# Mutating an antibody Fv against cholera enterotoxin subunit B

The target was cholera enterotoxin subunit B: MIKLKFGVFFTVLLSSAYAHGTPQNITDLCAEYHNTQIYTLNDKIFSYTESLAGKREMAIITFKNGAIFQVEVPGSQHIDSQKKAIERMKDTLRIAYLTEAKVEKLCVWNNKTPHAIAAISMAN

The starting Fv, with its heavy chain (HC) and light chain (LC) each numbered sequentially: VH: QVQLVQSGAEVKKPGASVKVSCKAFGYTFDFHTVHWVRQAPGQGLEWVGWIIIFFGYTNYAQKFQGRVTMTRDTSISTAYMELSRLRSDDTAVYYCARAGGWNLEQLIWGQGTMVTVSS VL: DIQMTQSPSSVSASVGDRVTIACRASESVINWLNWYQQRPGKAPQLLIYAASKLKSGVPSRFSGSGSGTDFTLTINSLQPEDFATYYCQQGYSGHGTFGGGTKLEIK

Backbone model:
């Protein structure tokens, strides 16, 4: 069976209490945390929207099949390393959108609406 | 309290149009998707389409392309489904449902709207 | 459009039985497969999403399995309230296609 080698690109928003060594894949990483799940997209980002100011300083991405995800606005629940990771996640999503990169999987926090991106893997 | 309240039952003649409304309460309307699903009497569920509220993007099942239009008015937190050129086999209960795209953990249904098409 | 085929179309069973309902997609939907329960006169209710994840509040006697094209809903130890119609649905293509339904009847 042909095993596809994906360029796994982790820009992750992890709970600081349980950051272990690097997992082998995004699915195993995602499973280490409560309130998470995996989405397998195997598609490029359809739209990317980012608010620059006001109470809507968030990013929203969509996929052609109607899936919607956010990058959370940094808040008091986030430590400084997580706030930096949120900004890197937005950078990663902007690049992925502009380059039409194939998003393989998303790890998301499923207790947020829309589901909030915690990790992303690409396939090119 | 999160809920969706739909407009009342409609009786229409073949060839007419119907517009069903779905008003949202208790959540931020703009950040969700509304799906429309119908069920003819004694029949199974049939997906009609969705609208991503924030963007107004729509996707319709192939059999409804050209006859259905889904819209929204964010100022009154209301989604709409309009079906034109009605036929007797469009007789069904039409449901709206809120989701985060295909994030269904927080799926909420409207009460349904009966649309009857008869001569 | 992806075609969704459920089997059987109906099944008769007794309280306490184990029931398995199958759903097949005409092409891979990965794990973008949902299961719904509908009691007569009511709106459908989600049981399972992402092939195997139970919606909050759904009894653990319900389980889902499968990936790709072949999926299964299992109900262990049927209860009187489980006699209803069950639907699968895919969301992968962007069209939320339902299966034809499986009516679960009391024997």
């Amino acid at each position: 069976m042909i095993k596809l080698k994906f360029g796994v690109f982790f820009t992750v928003l992890l709970s600081s209490a349980y950051a272990h060594g690097t997992p082998q894949n995004i699915t195993d990483l995602c499973a280490e945390y409560h309130n998470t799940q995996i989405y397998t997209l195997n598609d490029k980002i359809f739209s990317y929207t980012e608010s620059l100011a006001g109470k809507r300083e968030m990013a929203i991405i969509t996929f052609k099949n109607g899936a919607i995800f956010q990058v959370e606005v940094p808040g008091s629940q986030h430590i400084d390393s997580q706030k930096k990771a949120i900004e890197r996640m937005k950078d990663t999503l902007r690049i992925a959108y502009l380059t039409e990169a194939k998003v393989e999987k998303l790890c998301v926090w499923n207790n947020k609406t829309p589901h909030a991106i915690a990790a992303i893997s690409m396939a090119n | 309290q999160v809920q969706l309240v739909q407009s009342g039952a409609e009786v229409k003649k073949p060839g007419a149009s119907v517009k069903v409304s779905c008003k949202a309460f208790g959540y931020t309307f703009d950040f969700h998707t509304v799906h429309w699903v119908r069920q003819a009497p004694g029949q199974g569920l049939e997906w009609v389409g969705w609208i991503i509220i924030f963007f107004g993007y729509t996707n319709y099942a192939q059999k409804f392309q050209g006859r259905v239009t889904m819209t929204r008015d964010t100022s009154i937190s209301t989604a709409y489904m309009e079906l034109s050129r009605l036929r007797s086999d469009d007789t069904a209960v039409y449901y709206c449902a809120r989701a985060g795209g295909w994030n269904l953990e927080q799926l909420i249904w409207g009460q349904g709207t009966m649309v009857t098409v008869s001569s | 459009d992806i075609q969704m085929t459920q089997s059987p179309s109906s099944v008769s069973a007794s309280v306490g039985d184990r029931v398995t309902i199958a759903c097949r997609a005409s092409e891979s939907v990965i794990n973008w497969l949902n299961w719904y329960q509908q009691r007569p006169g009511k709106a459908p209710q989600l049981l399972i999403y992402a092939a195997s994840k139970l919606k909050s509040g759904v009894p653990s006697r319900f389980s889902g399995s499968g990936s790709g094209t072949d999926f299964t809903l299992t109900i262990n130890s049927l209860q009187p309230e489980d006699f209803a119609t069950y639907y699968c649905q895919q969301g992968y293509s962007g069209h939320g296609t339902f299966g034809g339904g499986t009516k679960l009847e009391i024997k």

Every structure and binding outcome below was predicted from a computer model of the interface, and none was measured.

## LC S93G

With the mutation LC S93G, predicted binding was far weaker than for the starting design. LC Ser93, in CDR-L3, had only grazed target Asn65, yet the glycine candidate could not be placed reliably on the target. So faint a contact did not explain so large a drop, although glycine may have made the loop more flexible. The starting sequence remained the working design.

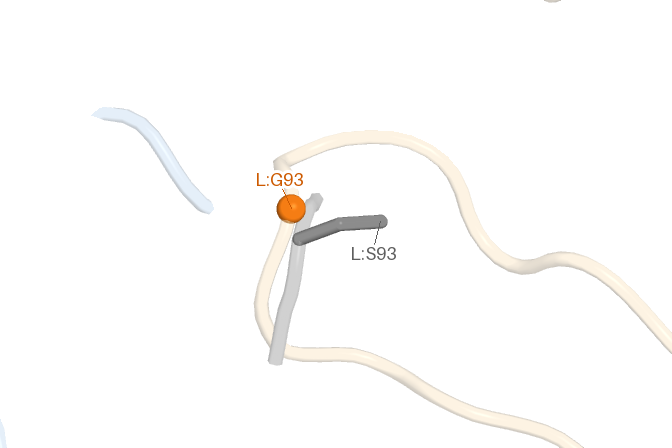
LC S93G, with the old side chain in gray and the new residue in orange; target residues are blue in close-ups, but none lay near enough to be drawn here. The close-ups each come from a single predicted structure, whose polar contacts are dashed; the text goes by what most predictions agree on, which may be fewer bonds.

## HC F55N

HC F55N came out ahead in the prediction and entered the working design. In CDR-H2, HC Phe55 had rested against Thr49 and Thr62 on the target's strands, whereas the smaller, polar asparagine just brushed target Ser47.

The gains appeared elsewhere: HC Phe54 settled against target Ile60, HC Phe31 against target Pro114, and HC Trp102 against target Asn65. Removing a bulky ring may have let the surrounding residues sit better, outweighing the contacts that the ring itself had made.

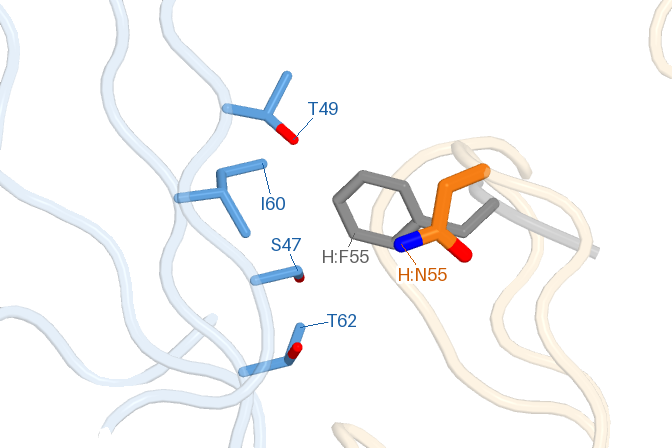
HC F55N with target Ser47, Thr49, Ile60 and Thr62.

## HC F31T and LC W32L

The candidate combining HC F31T and LC W32L was expected to be a much weaker binder than the working design. HC Phe31, in CDR-H1, had covered a nonpolar patch of target Met58, Ile60 and Pro114. LC Trp32, in CDR-L1, had lain against target Tyr39, Leu41, Asn65 and Ala67 while hydrogen bonding to the backbone of target Thr40.

With both rings replaced by smaller side chains, the model found no dependable binding arrangement. Lost aromatic surface was a plausible cause, but the blame could not be divided between the mutations. Neither was kept.

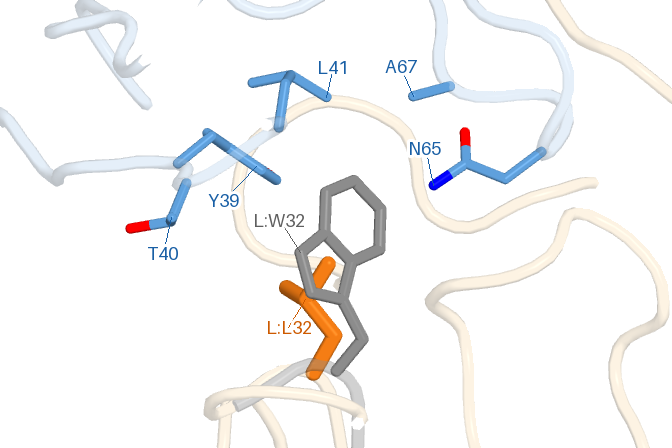
LC W32L, with the candidate laid onto the earlier design's pose, beside target Tyr39, Thr40, Leu41, Asn65 and Ala67.

## LC W32H

The modelled interface deteriorated sharply with LC W32H alone. Histidine preserved the hydrogen bond to the backbone of target Thr40 but gave up tryptophan's packing against target Tyr39, Leu41, Asn65 and Ala67.

The effect reached CDR-H3. HC Trp102 gained a hydrogen bond from its backbone to target Tyr39, but lost its bond to the target's Asn65 backbone and its contact with Gly66. HC Asn103 also stopped resting on target His115. The bond to Thr40 was apparently insufficient without the broad indole ring, and LC Trp32 stayed.

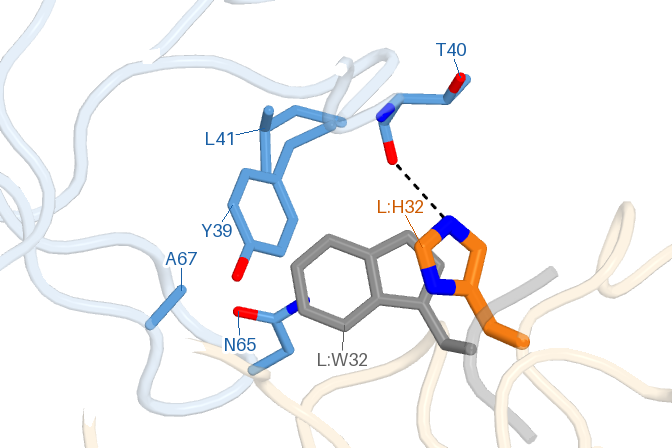
LC W32H among target Tyr39, Thr40, Leu41, Asn65 and Ala67.

## HC F54Q and LC Y92M

Together, HC F54Q and LC Y92M came out far behind in the prediction. HC Phe54, in CDR-H2, had pressed against target Thr49 and Ile60. LC Tyr92, in CDR-L3, had hydrogen bonded to the backbone of target Leu41 and, through its own backbone, to target Asn65.

The candidate's placement was too uncertain to reveal new contacts. Glutamine is a poor partner for isoleucine's nonpolar surface, and methionine lacks tyrosine's hydroxyl, so either mutation could have contributed. Both were dropped.

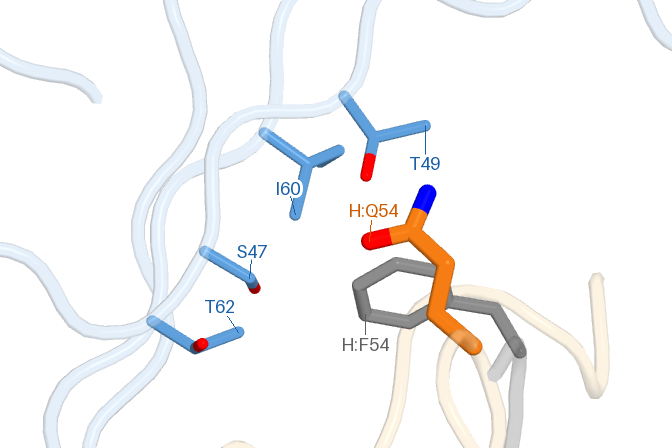
HC F54Q with target Ser47, Thr49, Ile60 and Thr62.

## HC H32S

HC H32S left predicted binding about the same. The CDR-H1 histidine had leaned on target Thr113, while serine only skimmed target Ile68. Meanwhile, HC Ile52 gained contact with that same isoleucine, which may have offset the loss. The working design retained HC His32.

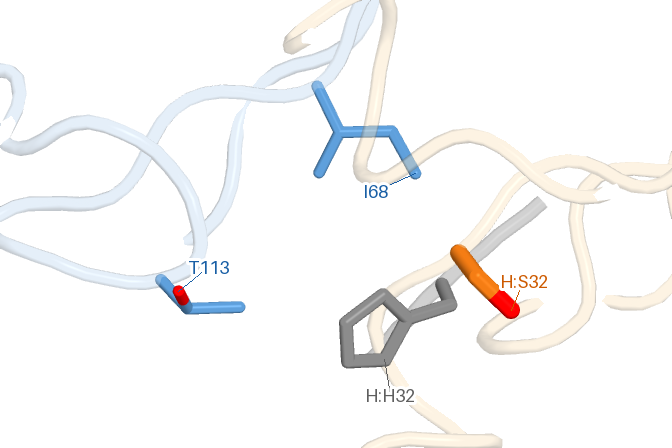
HC H32S near target Ile68 and Thr113.

## LC Y92H

Predicted binding was weaker with LC Y92H. Tyrosine's hydrogen bonds to the target's Leu41 backbone and Asn65 gave way to a glancing contact with Asn65, and HC Trp102 lost its packing against target Gly66. Histidine is also aromatic and polar, but it was probably too short to reach the backbone that tyrosine's hydroxyl had engaged. The mutation was set aside.

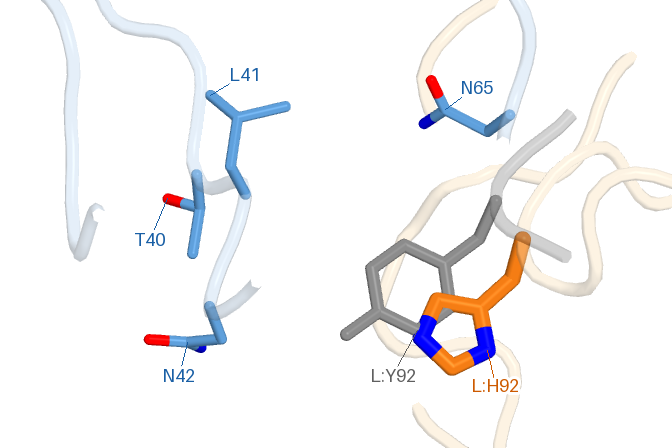
LC Y92H beside target Thr40, Leu41, Asn42 and Asn65.

## HC N103D and LC W32F

Pairing HC N103D with LC W32F gave a candidate expected to be a weaker binder. In CDR-H3, HC Asn103 had hydrogen bonded to target Tyr39 and rested on target His115. Aspartate instead bonded to target Gln37 and lay against both Gln37 and Tyr39. LC Phe32 touched target Thr40 and Leu41 but, lacking tryptophan's ring NH, lost the bond to the Thr40 backbone.

Elsewhere, HC Phe31 picked up target Thr113 as HC Gln106 lost its hydrogen bond there. HC Trp102 traded its bond to the target's Asn65 backbone and its Gly66 contact for packing against Tyr39. The W32H result made the smaller light-chain ring a reasonable suspect, though this pair did not isolate it. The working design was unchanged.

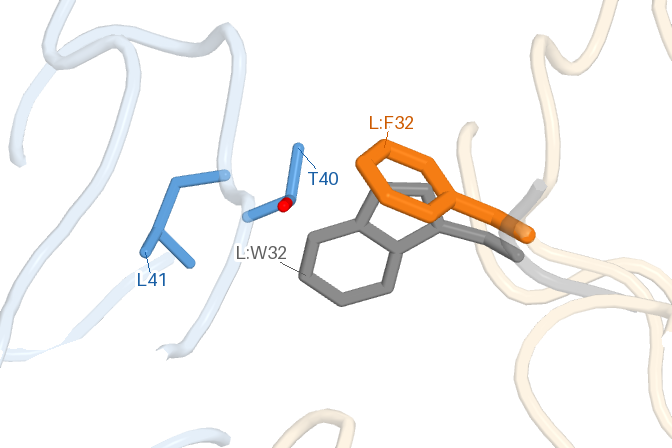
LC W32F, with the old binder laid onto the new pose, next to target Thr40 and Leu41.

## HC W102V and HC N103D

With HC W102V and HC N103D, the modelled interface improved, and both CDR-H3 mutations were carried forward. HC Trp102 had lain over target Asn65 and Gly66, hydrogen bonding to the Asn65 backbone. Valine instead nestled against target Tyr39, Ala67 and Phe69, a largely nonpolar patch that plausibly suited a compact, branched side chain. HC Asp103 kept asparagine's contact with target His115 but not its bond to Tyr39.

HC Trp50 gained a hydrogen bond to the backbone of target Lys64, and HC Ile52 met target Ile68. In exchange, the bonds from HC Gln106 to target Thr113 and from the LC Tyr92 backbone to target Asn65 disappeared, as did LC Trp32's contact with target Ala67. Neither mutation was tried alone, so the credit belonged to the pair.

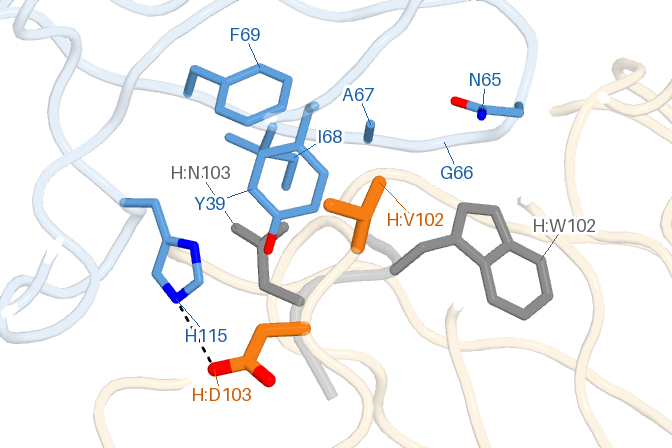
HC W102V and HC N103D with target Tyr39, Asn65, Gly66, Ala67, Ile68, Phe69 and His115.

## HC Y57K and LC I30F

The candidate carrying HC Y57K and LC I30F fell behind the new working design in the prediction and was not kept. In CDR-H2, lysine still touched target Phe46 and Ser47, as tyrosine had. In CDR-L1, phenylalanine likewise retained isoleucine's partners, target Thr40 and Asn42.

The visible loss was a hydrogen bond from HC Asn59 to the backbone of target Lys64. A flexible, charged lysine may have suited Phe46 less well than a ring did, but the contacts at the mutated positions did not explain the result.

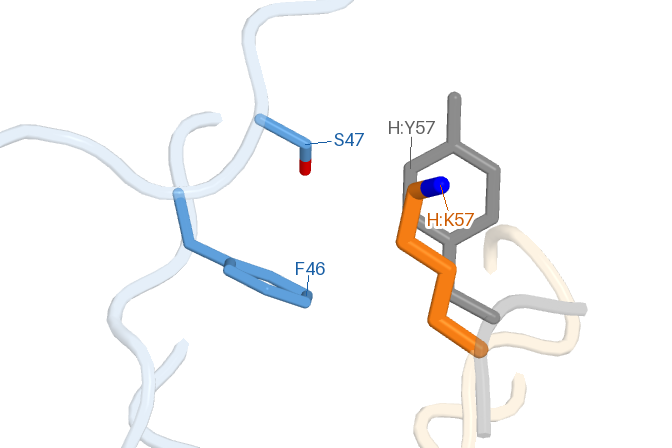
HC Y57K beside target Phe46 and Ser47.

## HC W50T

HC W50T weakened predicted binding. The CDR-H2 tryptophan had spanned target Lys64, Asn65 and Gly66 and hydrogen bonded to the Lys64 backbone. Threonine made no lasting contact with the target, presumably because it was too short. The LC Tyr92 backbone regained its bond to target Asn65, but this apparently did not compensate, and HC Trp50 was retained.

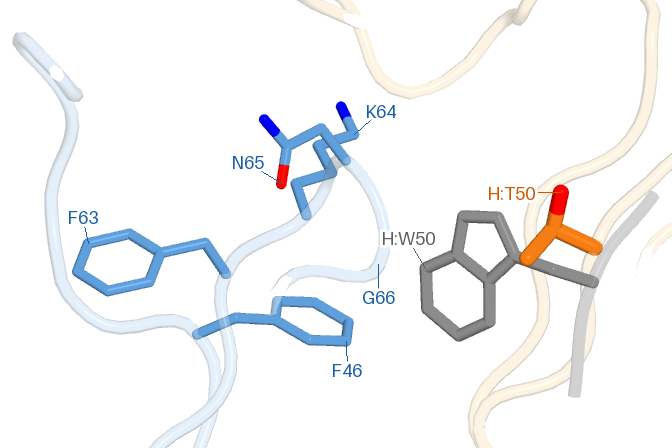
HC W50T with target Phe46, Phe63, Lys64, Asn65 and Gly66.

## LC I30S and LC Y92G

When LC I30S and LC Y92G were combined, the modelled interface deteriorated severely. LC Ile30 had sat against target Thr40 and Asn42, and LC Tyr92 had hydrogen bonded to the target backbone at Leu41 and Asn42. Neither small replacement held on to the target, and the neighbouring LC Gly91 lost its backbone bond to target Asn65. The pair seemed to strip away much of the light chain's grip, and it was discarded.

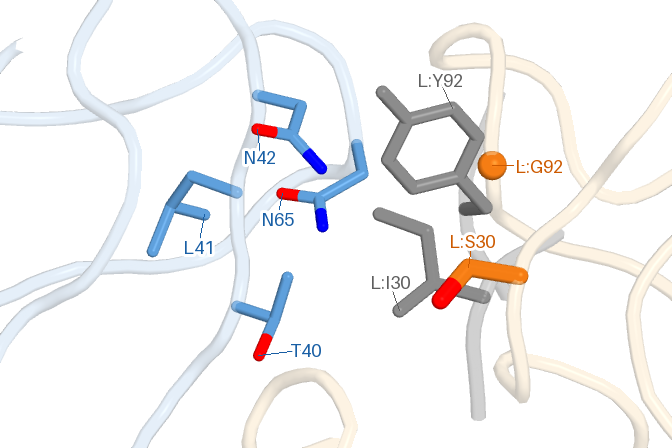
LC I30S and LC Y92G with target Thr40, Leu41, Asn42 and Asn65.

## LC S93Y

The LC S93Y candidate was expected to be a weaker binder. Serine had brushed target Asn65, and the much larger tyrosine made only marginal contact with target Lys64 and Asn65. These contacts offered no clear explanation, though the ring may have added bulk to CDR-L3 without finding a surface to settle on. The working design kept serine.

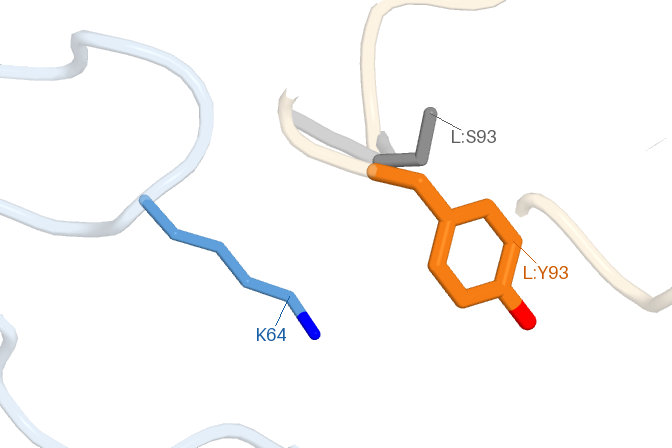
LC S93Y near target Lys64.

## HC N55S

HC N55S came out behind in the prediction. In the working design, HC Asn55 by now formed a hydrogen bond to target Ser47, whereas serine made no persistent target contact. Asparagine, which stayed, had thus outperformed both a larger and a smaller residue. It seemed long enough to reach a polar partner without bringing phenylalanine's bulk.

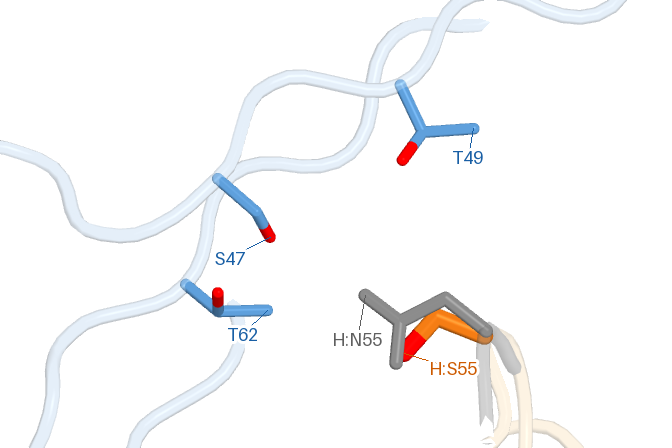
HC N55S with target Ser47, Thr49 and Thr62.

## LC S93G

Applied to the current working design, LC S93G made predicted binding stronger and was adopted. Glycine, like serine, only grazed target Asn65. However, HC Trp50 gained a hydrogen bond to that residue's backbone, and LC Trp32 recovered its contact with target Ala67.

The same mutation had come out far behind when made in the starting design, which lacked HC F55N, W102V and N103D. Glycine's flexibility may have unsettled the earlier interface while allowing the remodelled one to close more snugly. Whatever the mechanism, its predicted effect depended on the rest of the antibody.

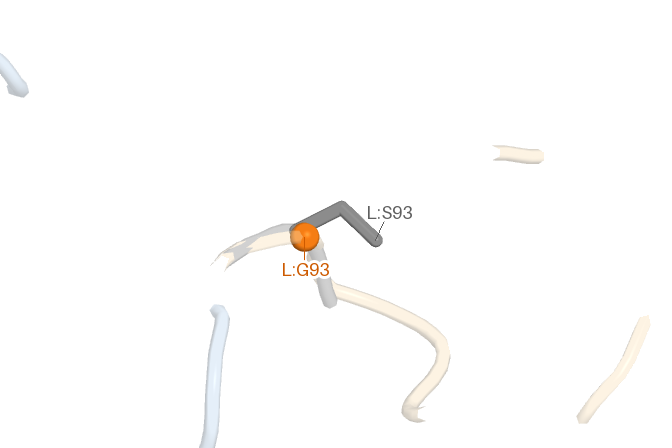
LC S93G, with no target residue close enough to be drawn.

## HC G101T and LC K55Q

HC G101T and LC K55Q together finished about level with the working design in the prediction. HC Gly101, in CDR-H3, had lightly touched target Gly66, Ala67 and Ile68. Threonine hydrogen bonded through its backbone to target His115, and HC Phe54 gained contact with target Ser51. LC position 55, in CDR-L2, did not engage the target consistently as either lysine or glutamine. The new contacts brought no clear net benefit, and neither mutation was carried forward.

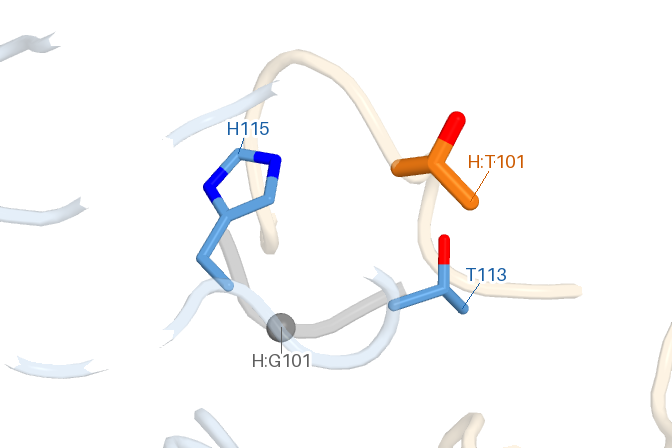
HC G101T, with the old binder laid onto the new pose, near target Thr113 and His115.

## The final design: HC F55N, W102V and N103D with LC S93G

The best design overall carried HC F55N, HC W102V, HC N103D and LC S93G. It was expected to be a far stronger binder than the starting design, and its interface was modelled with confidence.

Final sequence: VH: QVQLVQSGAEVKKPGASVKVSCKAFGYTFDFHTVHWVRQAPGQGLEWVGWIIIFNGYTNYAQKFQGRVTMTRDTSISTAYMELSRLRSDDTAVYYCARAGGVDLEQLIWGQGTMVTVSS VL: DIQMTQSPSSVSASVGDRVTIACRASESVINWLNWYQQRPGKAPQLLIYAASKLKSGVPSRFSGSGSGTDFTLTINSLQPEDFATYYCQQGYGGHGTFGGGTKLEIK

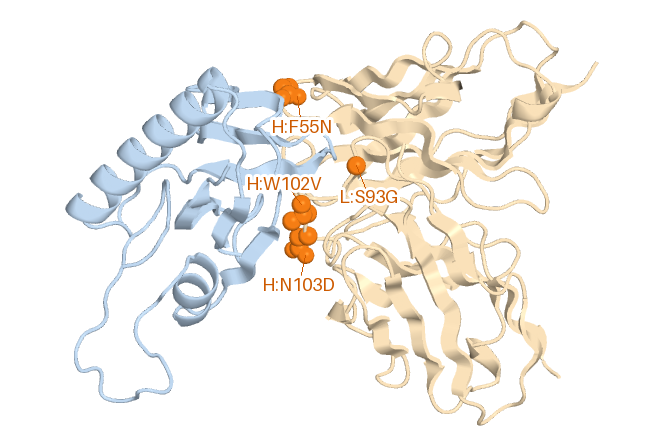
The whole final complex, with the target in pale blue, the binder in pale orange and the side chains that differ from the start as orange spheres.

## What this target wanted from a binder

The predictions favored large aromatic residues that could both cover the target and hydrogen bond to its backbone. LC Trp32 did this around target Tyr39 to Leu41, LC Tyr92 at target Leu41 and Asn42, and HC Trp50 along target Lys64 to Gly66. Each had direct support, since a single mutation to a smaller residue weakened predicted binding.

Nonpolar contacts surrounded these anchors. HC Phe31 lay on target Met58 and Pro114, HC Phe54 on target Met58 and Ile60, HC Tyr57 on target Phe46, and LC Ile30 on target Thr40 and Asn42. These binder residues were mutated only in paired candidates, so their individual importance was less certain. The final model also showed a salt bridge from HC Asp30 to target Arg56, which no mutation probed.

Elsewhere, the predictions favored modest size: asparagine at HC 55 to reach target Ser47, and valine with aspartate at HC 102 and 103, facing target Tyr39 and His115. Glycine at LC 93 was favored only with those heavy-chain mutations in place, while HC 32, HC 101 and LC 55 tolerated the changes tried. The predictions argued against shrinking the aromatic anchors, placing a bulky ring at HC 55 or LC 93, and shortening HC Asn55 to serine.